# Fitting an antibody to the greasy and charged surface of YlxQ

How can one binder cover oily side chains while also satisfying the arginines and lysines between them? That is the problem posed by the putative ribosomal protein YlxQ from unclassified Candidatus Izimaplasma. Its site combines helices carrying leucine and aromatic residues with a loop that mixes basic and hydrophobic ones.

Target, possibly a single domain of the protein: MNKKILNLLGLAYRARKVVLGQEFVLKELARTPNTVVFLASDSGDNIKKKINDKTKIYDFTLITQFTAEEISKAMGKENRRLVLVNDKGFNKKFREYLNS

Starting antibody variable domains (Fv): VH: QVQLQESGAELMKPGASVKLSCKTSGYDFEYGIMEWLKQRPGHGLEWVGEIIPVIGYTKYNEKFKGRATFTADTSSNMAYMQLSSLTTEDSAIYYCARQIETNPRIFDYWGQGTSVTVSS VL: DIVMTQSPSSLSVSAGEKVTLSCKSSQSLYFSFFKQETLAWYQQKPGQAPKLLIYGASIRYSGVPDRFTGSGSGTDFTLTISSVQAEDLAVYYCQNNLGDPITFGAGTKLELK

Predicted starting complex, target first:
């Protein structure tokens, strides 16, 4: 299941359906409902608190089980701790994988 | 080994519809992105659009929107393109290609091309 | 649409010569969010499908010989073949992979004398 989630994240990246960077992710959360957000399990407390505070304001699915290395490698990138997926089709499939 | 095998040449009349196929092997077709491209002699290459089989997402170049339809059958690893309301401007070689796994919108494996000829 | 302009349209050279092919885009292809130039080069030999040579403006695809070098940034890009060989007879296309739709140049035909 974790392999399928990471593979699907890699595909979402190739399809240009991801938003990278804290500033851009926070902006997208405010304007796009029902997104999926990956927050690295090994992130610092400041970013964890900021994202958790947003769960009180916006509806999105928060995925926290992967390290920054796992998230980054899935996209062929380095040093990625926060990723938003803004496509309904991908996000439906992510939620299916999380509920199975 | 990645392979994309396209269907055979088509001779068509104006106003007809054609359905082209692309059989894939050697990679994960369902979790891939399949692209379709058109090449007319002297006009170079044009992007027709793409399909993401796992989620059923399609995107079309505006130039072909309403006439091109992409489908995929993940059980047989087949991608299809149907092009309707054919004109002589649709006479071209059509390629299926896959997006490279590491970078957006770059195509590393291509089918051999299917020739479509539309004449009155 | 991003317009891709290639020059020259054709070029005839002797084996062993150095050639430089130009590709210019109607707007910058630098994608600052990913810190990446969004330009690729393809080689198409007669009767064959296109073959990926270069992506990211300067990164050679696996198996592409060292004589092929991509360079440039922003709106101005080049493909250089340091010592042309007989098998390099082809049409060369540049492609933007930033815009929607993605677009290709009209191609540069390389012929050998």
């Amino acid at each position: 299941m974790n392999k399928k989630i990471l593979n699907l994240l890699g595909l979402a990246y190739r399809a240009r359906k991801v938003v990278l960077g804290q500033e851009f992710v926070l902006k997208e959360l405010a304007r796009t409902p029902n997104t999926v957000v990956f927050l690295a399990s090994d992130s610092g407390d400041n970013i964890k608190k900021k994202i958790n505070d947003k769960t009180k304001i916006y509806d999105f699915t928060l995925i926290t089980q992967f390290t920054a290395e796992e998230i980054s490698k899935a996209m062929g990138k380095e040093n990625r701790r926060l990723v938003l997926v803004n496509d309904k089709g991908f996000n439906k499939k992510f939620r299916e994988y999380l509920n199975s | 080994q990645v392979q994309l095998q396209e269907s055979g040449a088509e001779l068509m009349k104006p106003g007809a519809s054609v359905k082209l196929s692309c059989k894939t092997s050697g990679y994960d077709f369902e979790y891939g992105i399949m692209e379709w491209l058109k090449q007319r002699p002297g006009h170079g290459l044009e992007w027709v659009g793409e399909i993401i089989p796992v989620i059923g997402y399609t995107k079309y170049n505006e130039k072909f929107k309403g006439r091109a339809t992409f489908t995929a059958d993940t059980s047989s690893n087949m991608a299809y393109m149907q092009l309707s309301s054919l004109t002589t401007e649709d006479s071209a070689i059509y390629y299926c290609a896959r997006q490279i796994e590491t970078n957006p919108r770059i195509f590393d494996y291509w089918g051999q091309g299917t020739s479509v000829t539309v004449s009155s | 649409d991003i317009v891709m302009t290639q020059s020259p349209s054709s070029l005839s050279v002797s084996a062993g010569e150095k050639v430089t092919l130009s590709c210019k885009s109607s707007q910058s292809l630098y994608f600052s969010f990913f810190k990446q130039e969004t330009l690729a080069w393809y080689q198409q030999k007669p009767g064959q499908a296109p073959k990926l040579l270069i992506y990211g403006a300067s990164i050679r695809y696996s198996g592409v010989p060292d004589r092929f070098t991509g360079s440039g940034s922003g709106t101005d890009f080049t493909l250089t073949i340091s010592s042309v060989q007989a098998e390099d007879l082809a049409v060369y296309y540049c492609q933007n992979n930033l815009g929607d739709p993605i677009t290709f140049g009209a191609g540069t035909k390389l012929e050998l004398k």

Numbering runs sequentially along each chain. All structures and binding outcomes here are computed predictions, with no experiment behind them. Each trial is compared with the template, the best design so far, and its changes are kept only if it improves on that design.

## Heavy-chain CDR-H1 and CDR-H2, and their light-chain partners

Trial 1. Does lysine in place of heavy-chain Ile52, with glutamine in place of light-chain Asn97, improve or spoil binding?

Result: It badly spoils predicted binding, and no reliable complex emerges. In the template, Ile52 rests on target Leu11 and Phe90, while Asn97 makes a backbone hydrogen bond with target Arg16. Burying a charge in that oily patch is a plausible cause, though either change could be responsible.

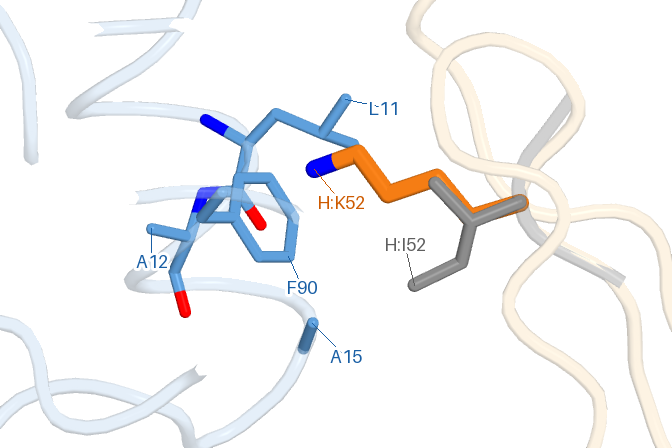
Lysine in place of heavy-chain Ile52, laid onto the template's pose near target Leu11 and Phe90, with the old side chain gray, the new one orange and the target blue. Here and below, any dashes link polar atoms that lie close in one sampled model; the text goes by what most predictions agree on, which may be fewer bonds.

Trial 2. True or false: asparagine in place of heavy-chain Tyr31, with glutamate in place of heavy-chain Thr102, costs binding.

Result: False; predicted binding is retained. Tyr31's hydrogen bonds with target Arg14 and Tyr97 disappear, and Glu102 loses threonine's faint contact with target Tyr13 and Arg14. The contacts do not explain why this costs so little.

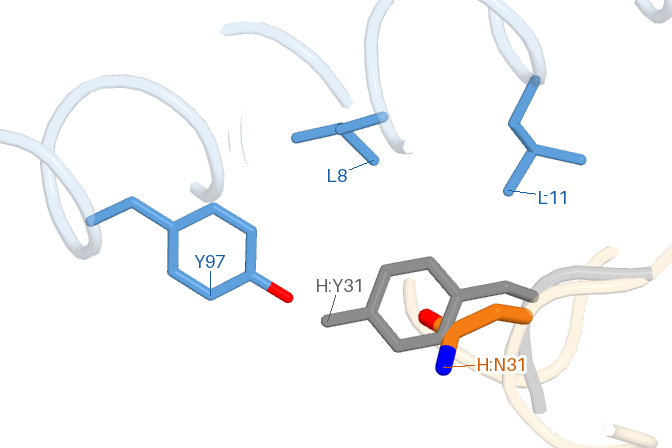
Asparagine in place of heavy-chain Tyr31, near target Leu8, Leu11 and Tyr97.

Trial 3. With leucine in place of heavy-chain Gly32 and serine in place of heavy-chain Ile52, would the binder hold more firmly?

Result: No, far less firmly in the model, which finds no dependable pose. Serine is probably too small and polar to cover target Leu11 and Phe90. Leucine may also crowd the spot where glycine grazes target Leu11 and Arg14.

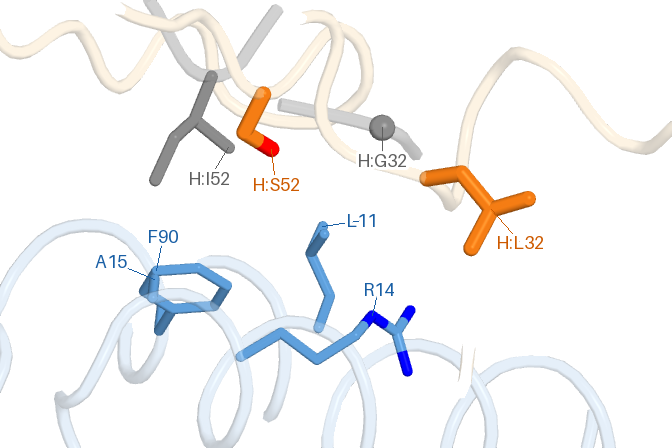
Serine in place of heavy-chain Ile52 and leucine in place of heavy-chain Gly32, near target Leu11, Arg14 and Phe90.

Trial 4. Does serine in place of heavy-chain Gly32, with methionine in place of light-chain Phe33, help or harm binding?

Result: It greatly improves predicted binding, and this design becomes the template. Serine, like glycine, only brushes the target. Methionine covers the same target residues as phenylalanine: Val19, Leu20 and Phe24. Light-chain Phe31 and Phe34 now lie against target Arg16, and Phe34 also reaches Val18, although light-chain Leu98 loses its backbone bond with Arg16. Flexible methionine may let CDR-L1 settle more snugly.

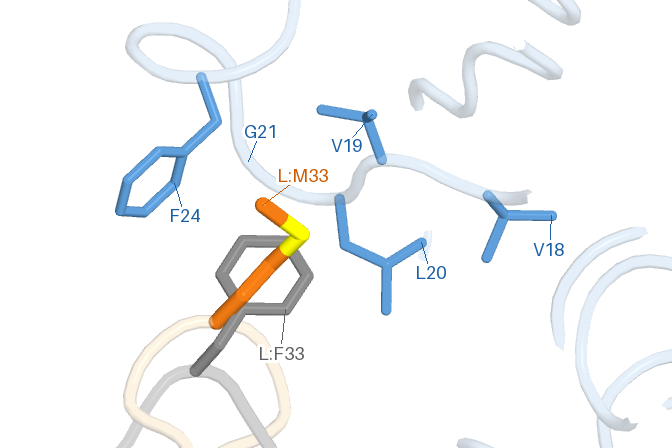
Methionine in place of light-chain Phe33, beside target Val19, Leu20 and Phe24.

Trial 5. True or false: threonine in place of heavy-chain Ile52, with valine in place of heavy-chain Ile55, weakens binding.

Result: True; predicted binding falls. Valine keeps isoleucine's contacts with target Gly89, Phe90 and Lys93, but threonine holds only Leu11 and lets go of Phe90. Heavy-chain Tyr31 also loses its backbone bond with target Arg14. Together with the lysine and serine trials, this suggests that position 52 needs a sizeable nonpolar side chain.

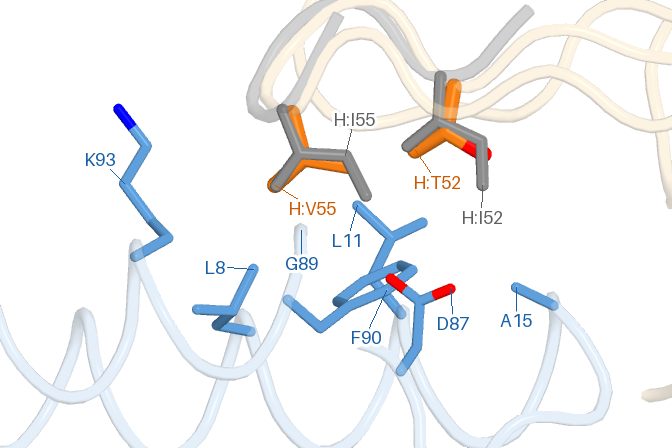
Threonine in place of heavy-chain Ile52 and valine in place of heavy-chain Ile55, near target Leu11, Phe90 and Lys93.

## CDR-H3 and the light chain around the target's basic loop

Trial 6. Would glutamine in place of heavy-chain Ile100, with leucine in place of light-chain Phe31, tighten the hold?

Result: No, the predicted hold is about as firm as before. Position 100 only skims target Arg14 either way. Leu31 and light-chain Phe34 draw back from target Arg16, while heavy-chain Arg105 moves against it, perhaps compensating.

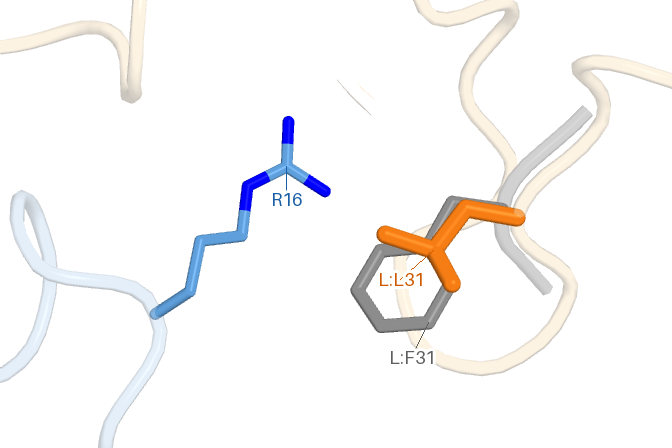
Leucine in place of light-chain Phe31, beside target Arg16.

Trial 7. Does leucine in place of heavy-chain Glu101, with tyrosine in place of heavy-chain Thr102, improve or spoil binding?

Result: It tends to spoil predicted binding. Tyrosine lies against target Met75 and Gly76, where threonine lightly touches Tyr13, Arg14 and Met75, and light-chain Gln36 loses its hydrogen bond to target Tyr13. Position 101 stays only loosely near target Arg14, but removing its negative charge may sacrifice some attraction.

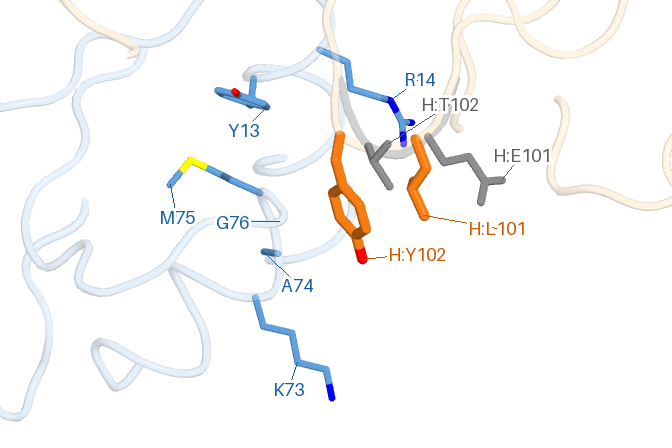
Tyrosine in place of heavy-chain Thr102 and leucine in place of heavy-chain Glu101, near target Arg14, Met75 and Gly76.

Trial 8. True or false: tyrosine in place of heavy-chain Arg105, with phenylalanine in place of light-chain Leu98, costs binding.

Result: False; computed binding holds steady. Tyrosine replaces a positive charge close to target Arg16 with a ring lying against it, and position 98 regains its backbone bond there. Light-chain Phe34 leaves Arg16 and heavy-chain Tyr31 loses its bond with target Arg14, so gains and losses may cancel.

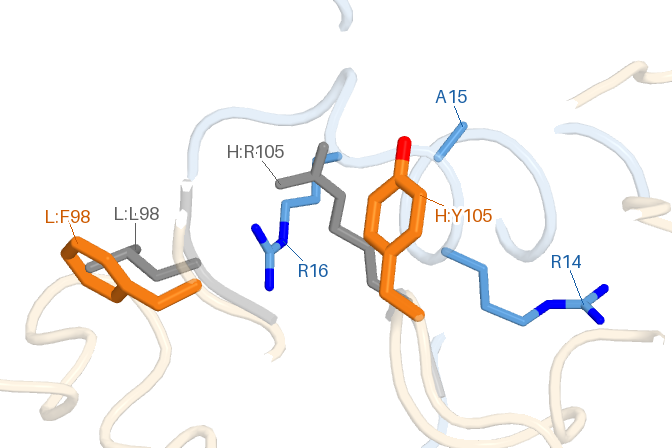
Tyrosine in place of heavy-chain Arg105 and phenylalanine in place of light-chain Leu98, near target Arg16.

Trial 9. With serine in place of heavy-chain Thr102 and phenylalanine in place of light-chain Met33, would the binder grip more firmly?

Result: No, the modelled grip is much weaker. Phenylalanine keeps target Phe24 but gives up Val19 and Leu20, and light-chain Phe31 and Phe34 come away from target Arg16. Serine retains only a faint touch on target Tyr13, which loses its bond with light-chain Gln36. The rigid ring may unseat CDR-L1, though serine could contribute.

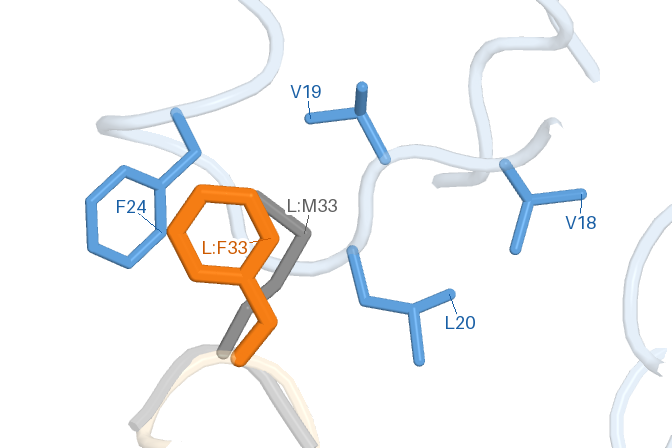
Phenylalanine in place of light-chain Met33, near target Val19, Leu20 and Phe24.

Trial 10. Does asparagine in place of heavy-chain Ile100, with leucine in place of heavy-chain Pro104, help or harm binding?

Result: It seems to do neither in the prediction. Position 100 remains peripheral. Proline sits against target Tyr13, Arg14 and Arg16, whereas leucine just grazes Arg16. Heavy-chain Asn103 takes up contact with Tyr13 and a backbone bond with Arg16, possibly offsetting this and some lost light-chain contacts.

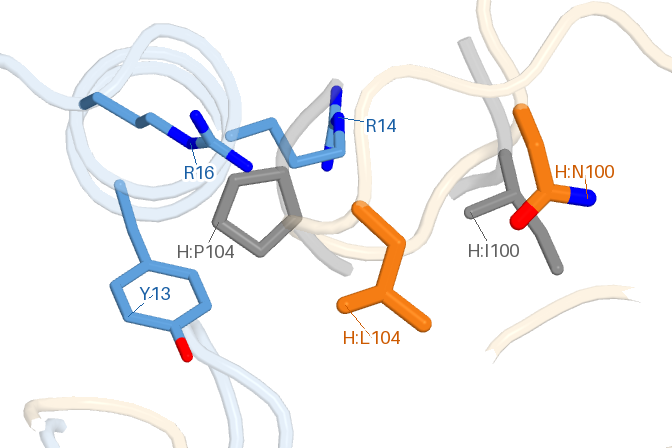
Leucine in place of heavy-chain Pro104 and asparagine in place of heavy-chain Ile100, near target Tyr13, Arg14 and Arg16.

Trial 11. True or false: glutamine in place of heavy-chain Ile33, with aspartate in place of light-chain Phe34, weakens binding.

Result: False; predicted binding is about the same. Glutamine loosens isoleucine's contact with target Leu11, Arg14 and Ala15. Aspartate abandons target Arg16, Val18 and Leu20 but hydrogen-bonds to Tyr13. An acid may suit these basic surroundings well enough to offset the lost packing.

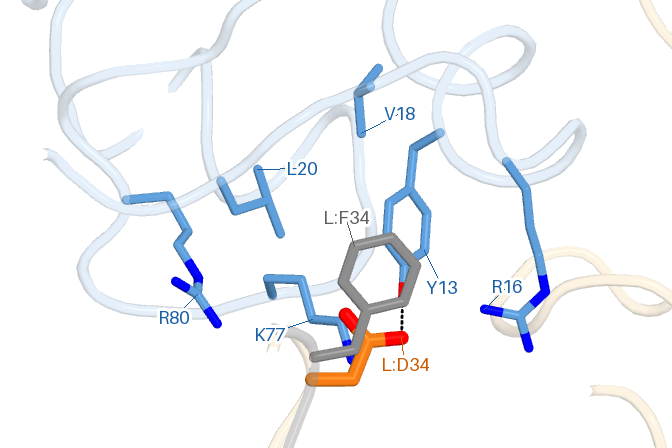
Aspartate in place of light-chain Phe34, near target Tyr13, Arg16, Val18 and Leu20.

## Loop positions across both chains

Trial 12. Would lysine in place of heavy-chain Tyr57, with phenylalanine in place of light-chain Met33, give a firmer hold?

Result: No, the predicted hold is less firm. Tyrosine touches and hydrogen-bonds to target Lys17; lysine puts a like charge beside it, while forming a salt bridge with target Asp87. Phenylalanine again loses target Val19, and light-chain Phe31 again leaves Arg16. The repetition points toward methionine at position 33, without isolating its effect.

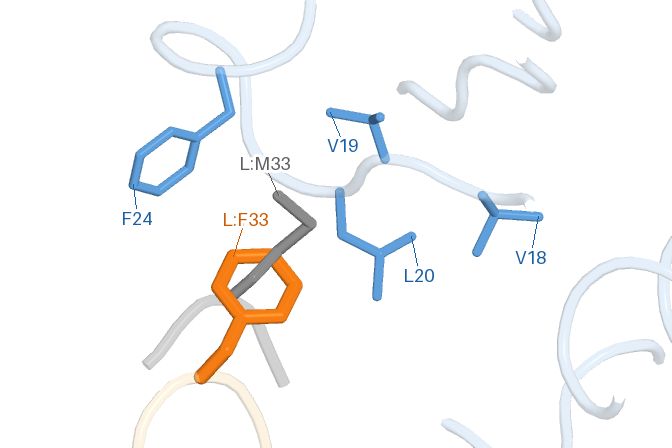
Phenylalanine in place of light-chain Met33, beside target Val19, Leu20 and Phe24.

Trial 13. Does serine in place of heavy-chain Val54, with tyrosine in place of light-chain Phe31, improve or spoil binding?

Result: It tends to spoil modelled binding. Valine lightly touches target Leu8, Leu11, Lys93 and Tyr97, while serine reaches only Leu11. The new tyrosine fails to stay on target Arg16, and heavy-chain Tyr31 loses target Asn7 and Tyr97. Even a lightly touching valine may help position its neighbors.

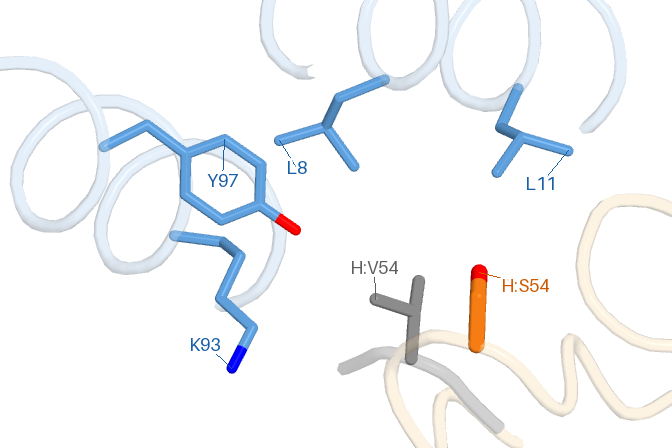
Serine in place of heavy-chain Val54, near target Leu8, Leu11, Lys93 and Tyr97.

Trial 14. True or false: tyrosine in place of heavy-chain Pro104, with leucine in place of light-chain Phe31, costs binding.

Result: False; predicted binding rises greatly, and this becomes the template. Position 104 trades proline's packing for a backbone hydrogen bond with target Arg16, and Leu31 keeps contact with that arginine. Heavy-chain Gln99 gains a bond to the backbone of target Arg14, while heavy-chain Asn103 and Tyr31 settle on target Tyr13 and Leu11, respectively.

Removing proline may free CDR-H3, yet leucine at 104 brings no gain in trial 10, nor does Leu31 in trial 6. Tyrosine itself, or this pairing, probably matters.

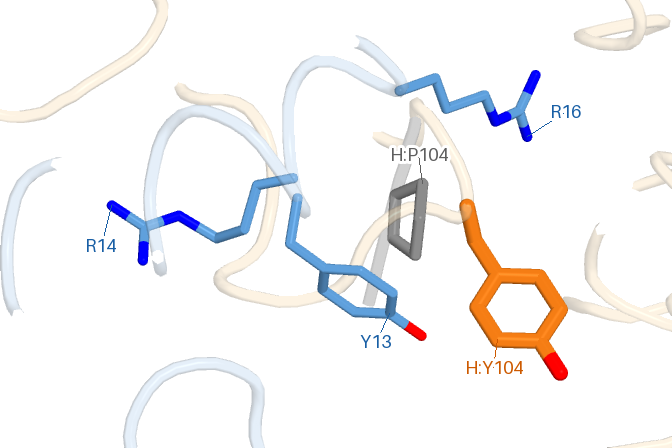
Tyrosine in place of heavy-chain Pro104, near target Tyr13, Arg14 and Arg16.

Trial 15. With arginine in place of heavy-chain Ser32 and aspartate in place of light-chain Thr38, would the binder hold more firmly?

Result: No, less firmly by prediction. Aspartate turns a slight contact with target Arg16 into a salt bridge. Arginine, however, loses serine's light touch on target Leu11, and heavy-chain Tyr31 loses target Leu8, Leu11 and its Arg14 bond. Bulk at position 32 may displace CDR-H1, consistent with the leucine trial.

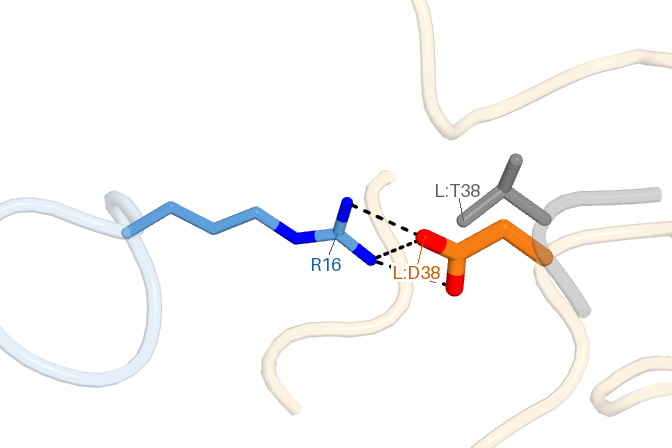
Aspartate in place of light-chain Thr38, beside target Arg16.

Trial 16. Does serine in place of heavy-chain Tyr57, with threonine in place of light-chain Asp100, help or harm binding?

Result: It improves predicted binding, and the design becomes the template. Tyr57 by now only brushes target Lys17 and Asp87, and neither new residue makes lasting contact. Heavy-chain Ile33 even loses target Arg14, so the contacts leave the gain unexplained.

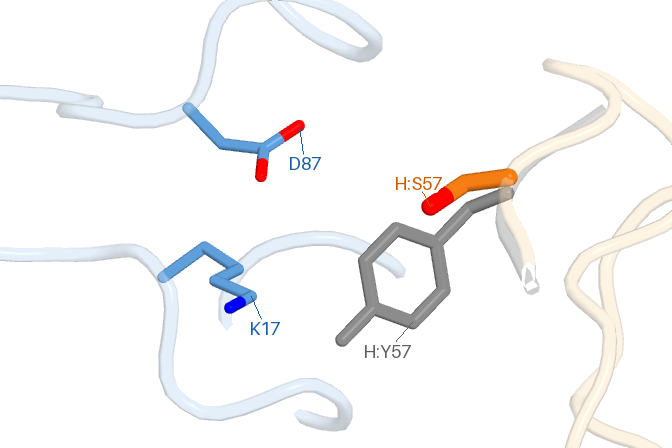
Serine in place of heavy-chain Tyr57, near target Lys17 and Asp87.

Trial 17. True or false: aspartate in place of heavy-chain Tyr31, with arginine in place of light-chain Asn97, weakens binding.

Result: True; computed binding drops. Aspartate keeps the backbone bond with target Arg14 but loses tyrosine's contacts with Asn7, Leu8, Leu11 and Tyr97. Arginine keeps only the backbone bond with target Arg16 and brings a like charge toward it. Since asparagine at 31 is tolerated in an earlier template, the new charges may matter as much as the missing ring.

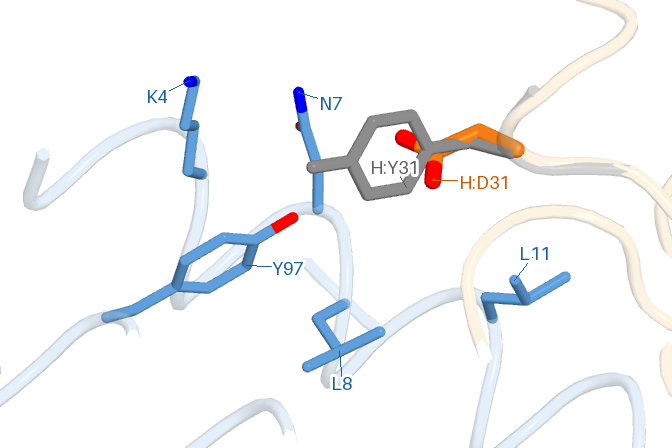
Aspartate in place of heavy-chain Tyr31, near target Asn7, Leu8, Leu11 and Tyr97.

## The whole interface

The best design comes from trial 16, with a confidently modelled interface and far better predicted binding than the start. It carries heavy-chain Ser32, Ser57 and Tyr104, and light-chain Leu31, Met33 and Thr100.

Its sequence: VH: QVQLQESGAELMKPGASVKLSCKTSGYDFEYSIMEWLKQRPGHGLEWVGEIIPVIGSTKYNEKFKGRATFTADTSSNMAYMQLSSLTTEDSAIYYCARQIETNYRIFDYWGQGTSVTVSS VL: DIVMTQSPSSLSVSAGEKVTLSCKSSQSLYLSMFKQETLAWYQQKPGQAPKLLIYGASIRYSGVPDRFTGSGSGTDFTLTISSVQAEDLAVYYCQNNLGTPITFGAGTKLELK

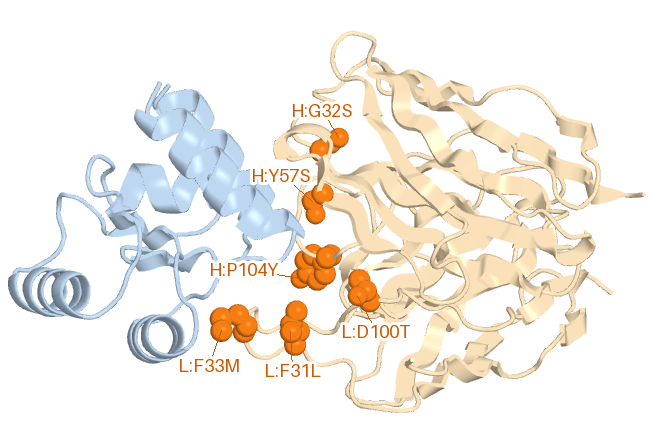
The final complex, with the target pale blue, the binder pale orange and side chains that differ from the start as orange spheres.

Because every trial pairs changes, single-position preferences remain inferences. The predictions favor covering two oily patches on the target. Heavy-chain Ile52, supported by Ile55, Ile33 and Tyr31, covers the one around Leu11 and Phe90. Flexible light-chain Met33, with Phe34 alongside, covers the one around Val19, Leu20 and Phe24.

Between the patches, they favor surrounding target Arg14 and Arg16 with largely neutral hydrogen-bond partners: heavy-chain Tyr31, Gln99, Asn103 and Tyr104, and light-chain Gln36, Asn97 and Leu98, often through backbone bonds. Light-chain Leu31 adds nonpolar cover for Arg16, and small residues suit heavy-chain positions 32 and 57.

They argue against polar or charged side chains at heavy-chain 52, bulk at heavy-chain 32, a return to phenylalanine at light-chain 33, and added positive charge near the basic loop. A new salt bridge is no assurance of better predicted binding when nearby packing is lost.